Interviewer: The target is a GIY-YIG catalytic domain protein from Lactobacillales: MATKQYFFYVLYCADHTLYTGYTVDLEARTASHNAGKGAKYTQQAKRRPVRLLYAEERPSRSLAMRAEARFKRLTRAQKEDYLFRHGLTSLSASQPLIIPLEVQDGTTEL

The starting antibody Fv, with heavy (HC) and light (LC) chains each numbered sequentially, is: VH: QVQLQESGPGLVKPSQTLSLTCSFSGFSFTIKYISVGWIRQPSGKGLEWLAHIFSHGRKYYNPSLKSRLTISKDTSKNQVSLKITSVTAADTAVYFCAHDNPGGPYSDYWGQGTLVTVSS VL: DIQMTQSTSSLSASVGDRVTITCRASQSVVDFLNWYQQKPGKAVKLLIYYADNLQSGVPSRFSGSGSGTDYTLTISSLQQEDFATYFCQQALNTPYTFGQGTKLEIK

Predicted complex (target, then binder):
């Protein structure tokens, strides 16, 4: 059975700011941001190009959007601490860190 | 299934270094997303968070104790260690190690704890 | 450091009662709030994470609620096995501080 994916994600912007969002398709959403067709925040040229820094897969839209909302309320220092605690080694890492669903609740396939 | 077990000296004299080991199974530090931490509980009192170490090596310490704490891991042995220097009677407690879930800072599996008494 | 206060250190109740245990933070913890159950001779058990998410394997009679600085653990119909000590913990900033605990006893 195919399972739809739900992601809370964080972009690293060209002006060194962080953008937080929700999506069902990380690659398509990141491309949309870089094309200037993403959020109003990333439509400003100083913020592009963006790169995917971090994502968490959640079991539902609701849980992914709640994770996004909690993260958005953090200060920059708290956001960085969150990312490092979840395994990000550096803000300049060459590959995004993507936390898959099965790692979070160590059971058999969904 | 995830299991953790603490081991320690039982009795330590004041001013000595307390060394604790957490041995675990059901997960491994070869997995990028995990961490193990230490929490203690003095008799009849609440829980005090001490430290965490992540699979990628990042460490976090309780600031009030930071100068006396050292946390380390041995990935090949599935062990995490905690050292507390210059112990006093205030360090008498049950010491727990715990696995933190990769999805957030919450400790979803704990060991049973090991009692350490600091006494002459 | 964020201080966590559980104003009630001991609470007496009977099987079948609805029980609430409260936890107050000295500043907003942004729903980074966990609840744990501790029984003598057993490993500490996670009940609730992120304020209101029920941990796998925990009975549905347990629930969490609240936001900001004020959080509540509720047991909707108390069972014999629920007599234990309950701790809240903030997980927003290190040190990840705990409340002092609420011991739930047989009335």
């Amino acid at each position: 059975m195919a399972t739809k994916q739900y992601f809370f994600y964080v972009l690293y912007c060209a002006d060194h700011t962080l953008y937080t969002g929700y999506t069902v398709d990380l690659e398509a959403r990141t491309a949309s941001h870089n094309a200037g067709k993403g959020a109003k925040y990333t439509q400003q040229a100083k913020r592009r190009p963006v790169r995917l820094l971090y994502a968490e897969e959640r079991p539902s839209r609701s849980l992914a959007m709640r994770a996004e909302a909690r993260f958005k309320r953090l200060t920059r220092a708290q956001k960085e601490d969150y990312l490092f605690r979840h395994g990000l080694t550096s803000l300049s890492a060459s590959q995004p860190l993507i936390i898959p669903l099965e790692v979070q609740d160590g059971t058999t396939e969904l | 299934q995830v299991q953790l077990q603490e081991s320690g000296p039982g009795l330590v004299k004041p001013s000595q270094t307390l060394s604790l080991t957490c041995s675990f199974s059901g997960f491994s530090f070869t997995i990028k997303y995990i961490s193990v931490g230490w929490i203690r509980q003095p008799s009849g009192k609440g829980l005090e968070w001490l430290a965490h170490i992540f699979s990628h090596g990042r460490k976090y310490y309780n600031p009030s104790l930071k100068s006396r704490l050292t946390i380390s891991k041995d990935t090949s042995k599935n062990q995490v260690s905690l050292k507390i220097t210059s112990v006093t009677a205030a360090d008498t407690a049950v010491y727990f190690c715990a696995h933190d879930n990769p999805g957030g800072p919450y400790s979803d599996y704990w060991g049973q704890g090991t009692l350490v008494t600091v006494s002459s | 450091d964020i201080q966590m206060t559980q104003s009630t250190s001991s609470l007496s109740a009977s099987v079948g009662d609805r029980v609430t245990i409260t936890c107050r933070a000295s500043q907003s913890v942004v729903d980074f709030l966990n609840w744990y159950q501790q029984k003598p001779g057993k490993a500490v058990k996670l009940l609730i994470y992120y304020a209101d998410n029920l941990q796998s394997g925990v009975p549905s009679r347990f629930s969490g609620s609240g936001s900001g600085t004020d959080y509540t653990l509720t047991i909707s119909s108390l069972q014999q096995e629920d007599f234990a000590t309950y701790f809240c913990q903030q997980a927003l900033n290190t040190p990840y501080t705990f409340g002092q605990g609420t011991k739930l006893e047989i009335k």

Designer: All structures and binding changes here are computational predictions, not measurements.

Interviewer: What happens with LC V30E and D31A?

Designer: They are predicted to impair binding severely. LC Val30 originally rests against target Arg73 and Leu74, while LC Asp31 touches Arg70 and forms a salt bridge with Arg73. The variant has no reliable pose, but losing that bridge and putting charge beside a leucine could both hurt.

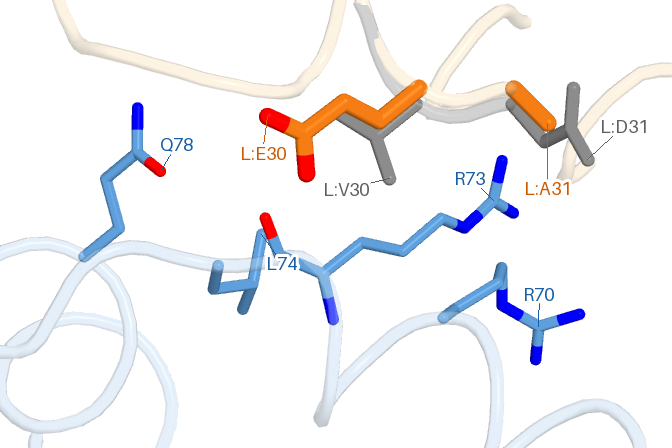
LC V30E and D31A on the earlier pose, with old side chains gray, new ones orange, and target Arg70, Arg73 and Leu74 blue. These views use one predicted model apiece and draw its polar contacts as dashes; the text follows the consensus of the predictions, so the two can differ.

Interviewer: And HC G103E with G104Y?

Designer: Expected affinity falls sharply. The glycine backbones hydrogen-bond to target Arg58 and His86, respectively. The new design cannot be placed confidently; perhaps this loop needs glycine's small size or flexibility.

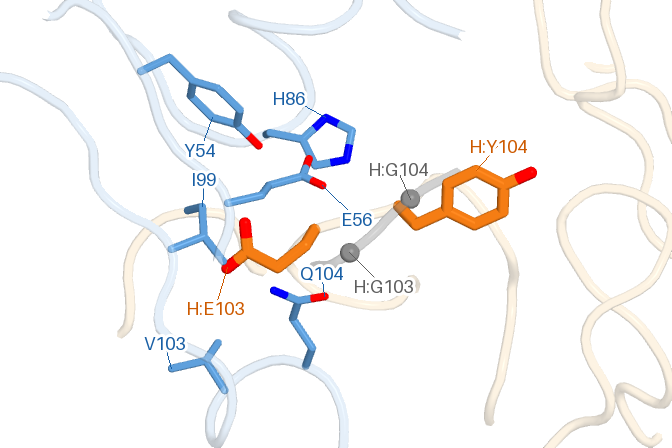
HC G103E and G104Y overlaid on the earlier pose near target Glu56 and His86.

Interviewer: What about HC Y33F?

Designer: Predicted binding is essentially unchanged. Phenylalanine loses the hydrogen bond to the target's Ile98 backbone but still lies against Leu97, Ile99, Pro100 and Val103. The hydroxyl appears dispensable on this nonpolar patch, though the running best keeps tyrosine.

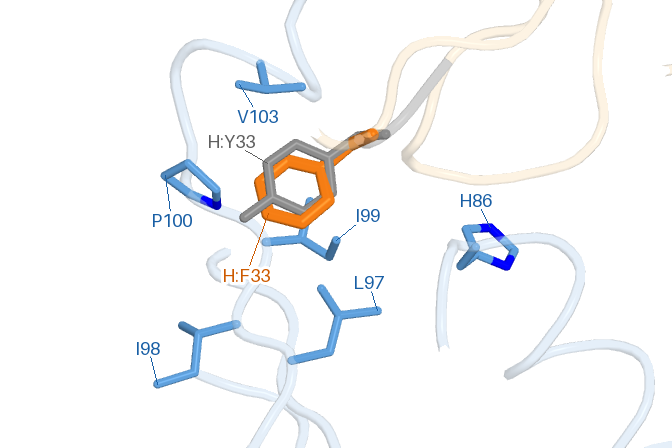
HC Y33F beside target Leu97, Ile98, Ile99, Pro100 and Val103.

Interviewer: How does HC Y33T with F54E fare?

Designer: The predicted effect is strongly negative, with no dependable pose. Two rings disappear, one from that nonpolar patch and one from target Arg85. Lost packing is a plausible cause, but the substitutions cannot be separated.

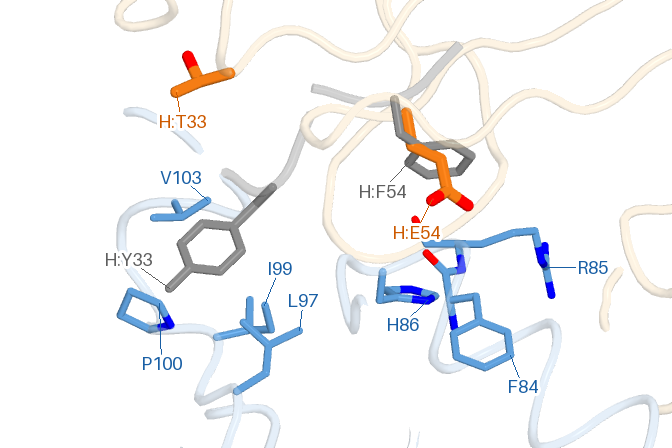
HC Y33T and F54E on the earlier pose near target Arg85 and Ile99.

Interviewer: And LC Y50K with N53D?

Designer: Expected affinity holds steady, so neither is kept. LC Lys50 trades tyrosine's packing on target Arg70 for a backbone hydrogen bond and approaches the like charge of target Arg58. LC position 53 remains peripheral, while LC Asp31 gains a salt bridge to target Arg70. Gains and losses may cancel.

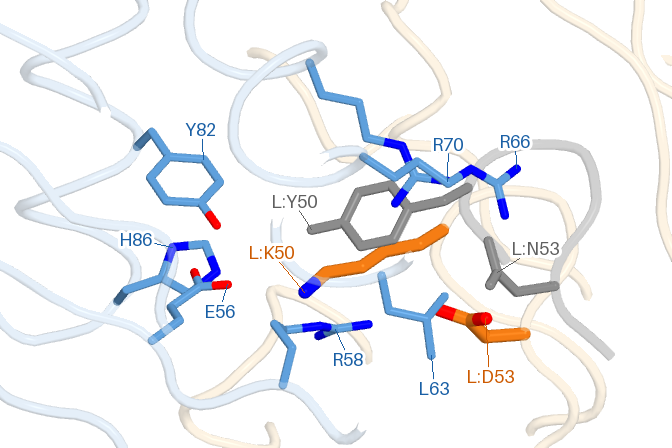
LC Y50K and N53D with target Arg58, Leu63, Arg66 and Arg70.

Interviewer: What do LC N53M and L92I do?

Designer: They are predicted to improve binding, and both enter the running best. Where asparagine only grazes the target, LC Met53 settles against Leu63, a good hydrophobic match. LC Ile92 retains target Gln78 and adds Leu74. Elsewhere, HC Asp100 gains a salt bridge to target Arg85, and LC Tyr96 a hydrogen bond to target Asp81. Either substitution could be responsible.

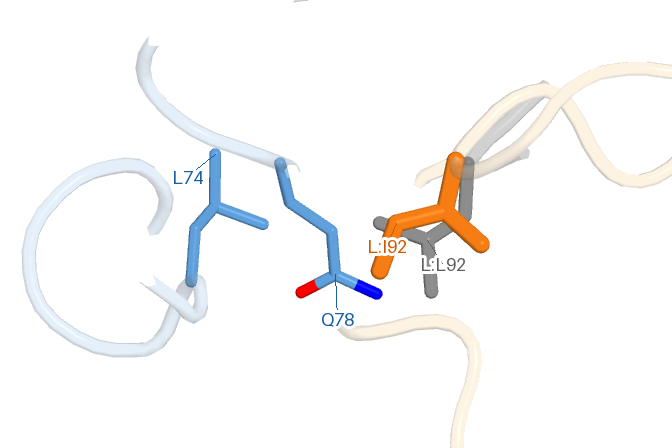
LC L92I beside target Leu74 and Gln78.

Interviewer: What about HC K32S and P102R?

Designer: The predicted effect is neutral, and neither stays. HC Ser32 gives up contact with target Leu110. HC Arg102 exchanges proline's packing on target Val103 for His86 and Ile99 and pairs with Glu56, but sits near target Arg58, whose repulsion may offset that gain. The pose shifts, breaking the HC Asp100 bridge.

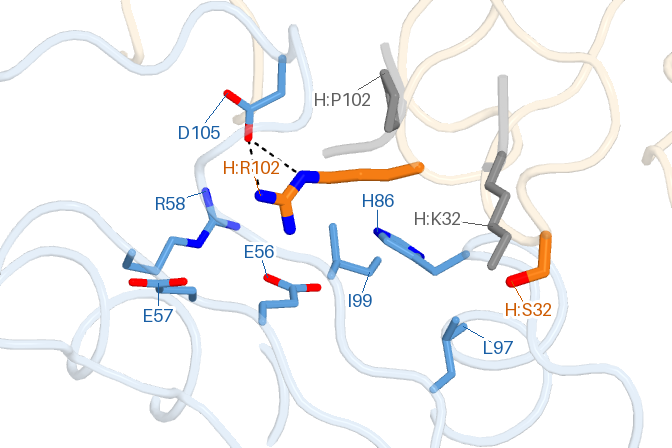
HC P102R and K32S with target Glu56, Arg58, His86 and Leu97.

Interviewer: And LC F32W with Y96H?

Designer: This pair is expected to reduce affinity greatly. LC Trp32 keeps target Leu74 and Tyr82 but loses Arg70. LC His96 hardly reaches target Arg85, forfeiting tyrosine's hydrogen bonds to it and Asp81. Histidine may be too short, though the bulkier tryptophan could also contribute.

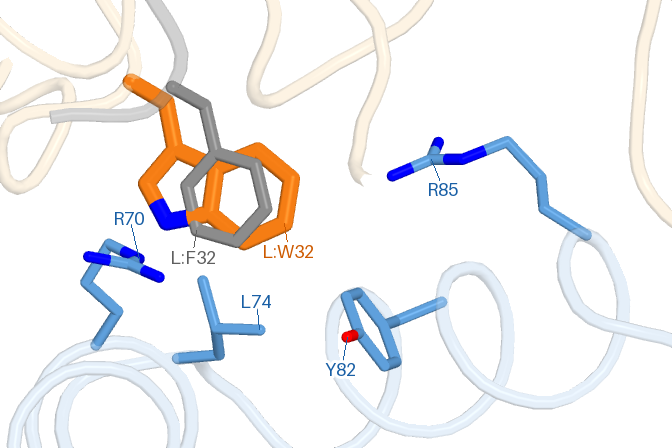
LC F32W among target Arg70, Leu74, Tyr82 and Arg85.

Interviewer: How about HC P102A with LC I92L?

Designer: Modelled binding is about the same, so the running best stands. HC Ala102 preserves the backbone hydrogen bond to target His86 but loses Val103, and LC Leu92 keeps target Gln78 but loses Leu74. Neither lost contact seems essential.

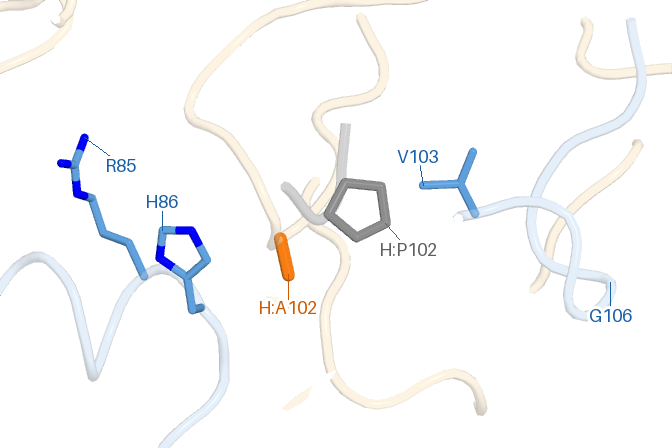
HC P102A near target His86 and Val103.

Interviewer: What comes of LC Y50W and M53D?

Designer: They are predicted to impair binding. LC Trp50 adds target Arg58 to its Arg70 contact, and LC Asp53 swaps packing on target Leu63 for a salt bridge with Arg66. LC Tyr96 also loses its bond to target Asp81. The new contacts apparently fail to compensate.

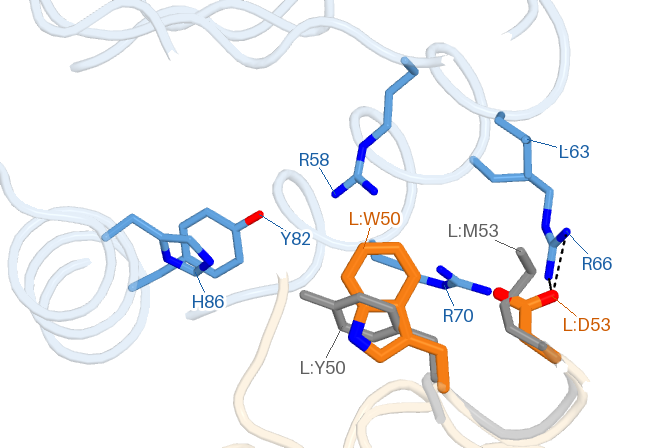
LC Y50W and M53D with target Arg58, Leu63, Arg66 and Arg70.

Interviewer: And HC K32L with R58M?

Designer: The predicted effect is negative. HC Leu32 loses target Leu110 and finds no lasting partner. HC Met58 still touches target Phe84, but its side chain cannot donate arginine's hydrogen bond to the Thr89 backbone. Either loss could matter.

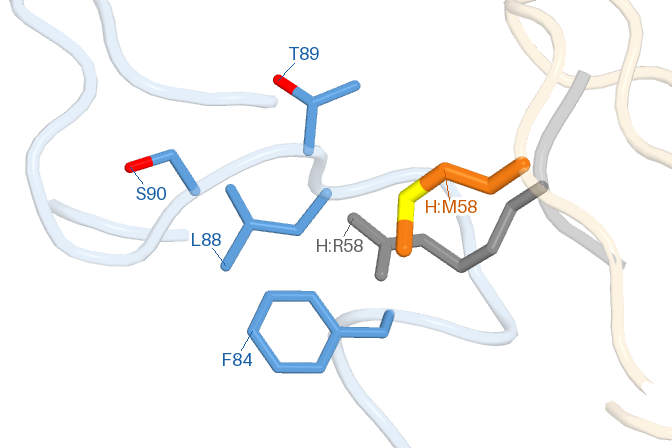
HC R58M beside target Phe84 and Thr89.

Interviewer: What does HC P105F do?

Designer: It is expected to enhance affinity and joins the running best. Proline meets only target Arg85, whereas phenylalanine spans Tyr82, Arg85 and His86. A broad ring probably suits these flat aromatic and guanidinium groups. HC His56 and HC Arg58 also find new hydrogen bonds to the target backbone, although the latter's bond to Thr89 and the HC Asp100 salt bridge disappear.

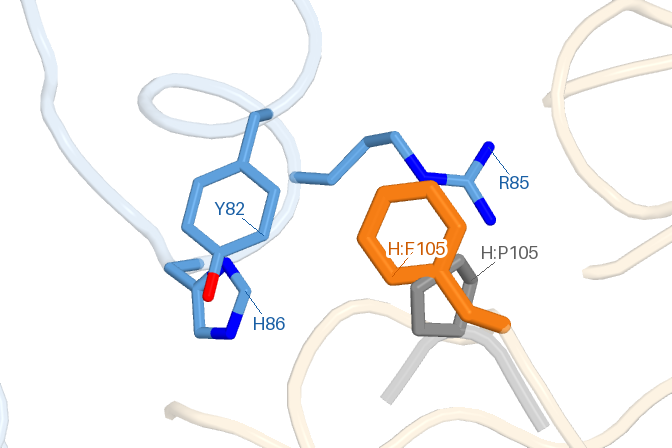
HC P105F with target Tyr82, Arg85 and His86.

Interviewer: And HC G26S with LC Y50W?

Designer: There is no clear change in predicted binding, and neither is retained. HC position 26 has no steady partner before or after, and LC Trp50 lies against target Arg70 as tyrosine does, despite a shifted pose. This hints that losing methionine explains the earlier LC Y50W and M53D result.

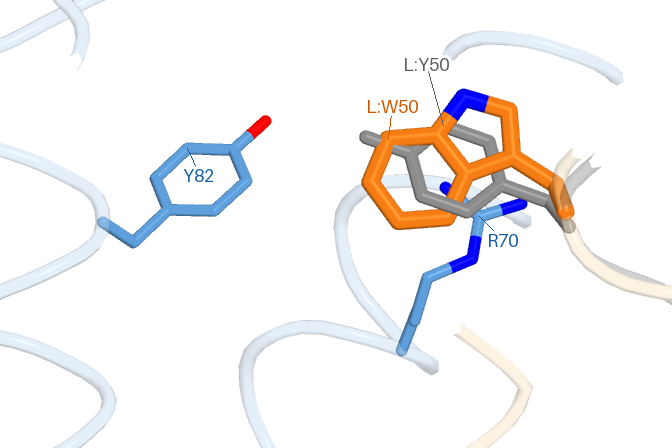
LC Y50W near target Arg70 and Tyr82.

Interviewer: What about HC G26K alone?

Designer: Expected affinity stays level, so glycine remains. Lysine likewise finds no stable target contact. The pose shifts and some contacts are exchanged elsewhere, without evident net benefit.

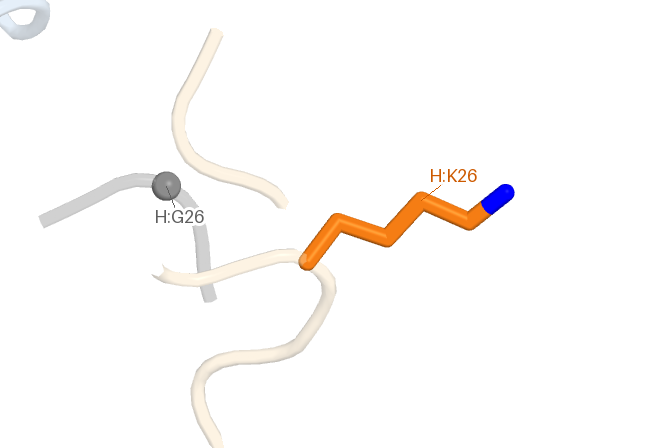
HC G26K, with the old binder laid onto the new pose and no target residue close enough to draw.

Interviewer: How do HC P102D and LC I92L fare?

Designer: The predicted effect is positive, and both enter the running best. Proline by now only skims the target, while HC Asp102 forms a salt bridge with target Arg58 and a hydrogen bond with His86, despite the nearby negative Glu56. LC position 92 touches target Gln78 either way. Aspartate seems the likelier contributor, but it is not isolated, and the pose shifts.

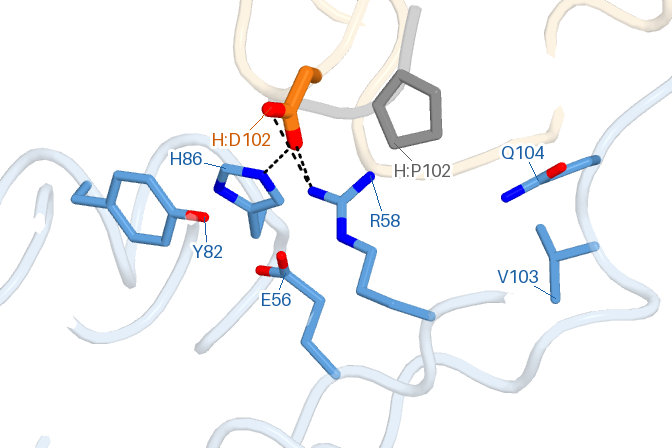
HC P102D among target Glu56, Arg58 and His86.

Interviewer: And HC F54E by itself?

Designer: It is expected to reduce affinity. Phenylalanine lies against target Arg85, whereas glutamate merely brushes it and forms no salt bridge. The pose moves, and HC Tyr33 loses target His86 and Ile99. Here the arginine seems to favor a ring over an opposite charge.

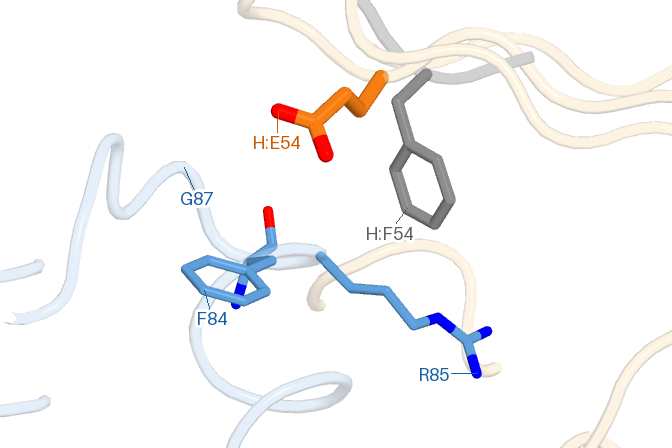
HC F54E near target Phe84, Arg85 and Gly87.

Interviewer: What about HC D102Y with LC F32M?

Designer: Together they are predicted to impair binding. HC Tyr102 hydrogen-bonds to target Glu56 and Gln104 but surrenders the salt bridge to target Arg58. LC Met32 contacts target Arg70 instead of Leu74. Losing either the charge pair or the aromatic packing could explain it.

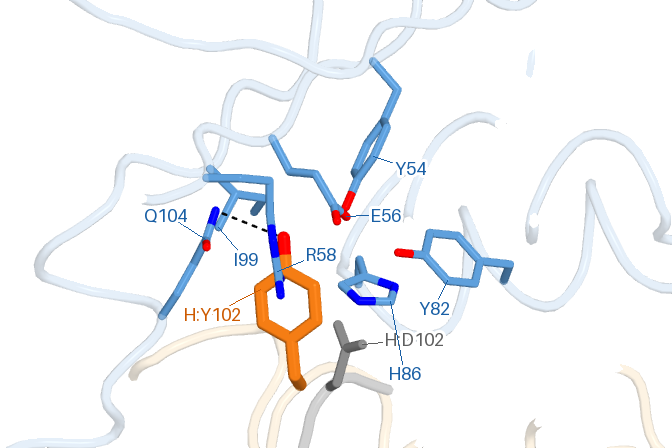
HC D102Y with target Glu56, Arg58, His86 and Gln104.

Interviewer: Which design is best overall?

Designer: The one carrying HC P102D, HC P105F and LC N53M, with LC position 92 back to leucine. It has a confidently modelled interface and is predicted to bind far better than the start: VH: QVQLQESGPGLVKPSQTLSLTCSFSGFSFTIKYISVGWIRQPSGKGLEWLAHIFSHGRKYYNPSLKSRLTISKDTSKNQVSLKITSVTAADTAVYFCAHDNDGGFYSDYWGQGTLVTVSS VL: DIQMTQSTSSLSASVGDRVTITCRASQSVVDFLNWYQQKPGKAVKLLIYYADMLQSGVPSRFSGSGSGTDYTLTISSLQQEDFATYFCQQALNTPYTFGQGTKLEIK

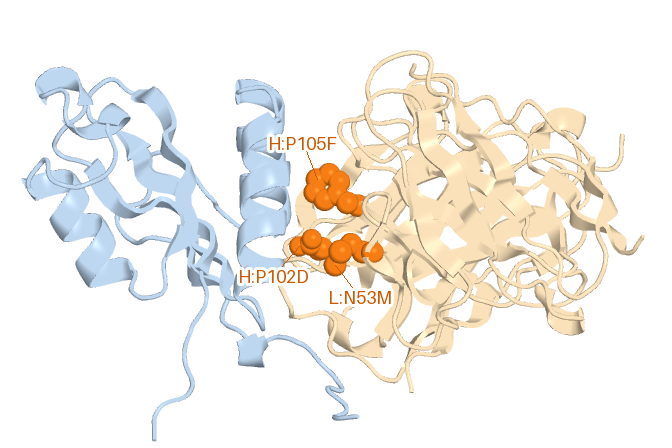
The final complex, with target pale blue, binder pale orange and side chains differing from the start as orange spheres.

Interviewer: What does this target want from a binder?

Designer: The predictions favor aromatic rings around target Arg85. The clearest evidence is for phenylalanine at HC positions 54 and 105, with LC Tyr96 adding a hydrogen bond. HC position 33 accepts tyrosine or phenylalanine against target Ile99 and Val103. Paired substitutions more tentatively support a hydrophobic LC Met53 against target Leu63 and an acidic HC Asp102 facing target Arg58.

The predictions also favor keeping HC Gly103 and Gly104, HC Lys32 and Arg58, and LC Val30, Asp31 and Phe32, though that evidence too comes from pairs. They argue against replacing nonpolar packing with an acid simply because a target arginine is near.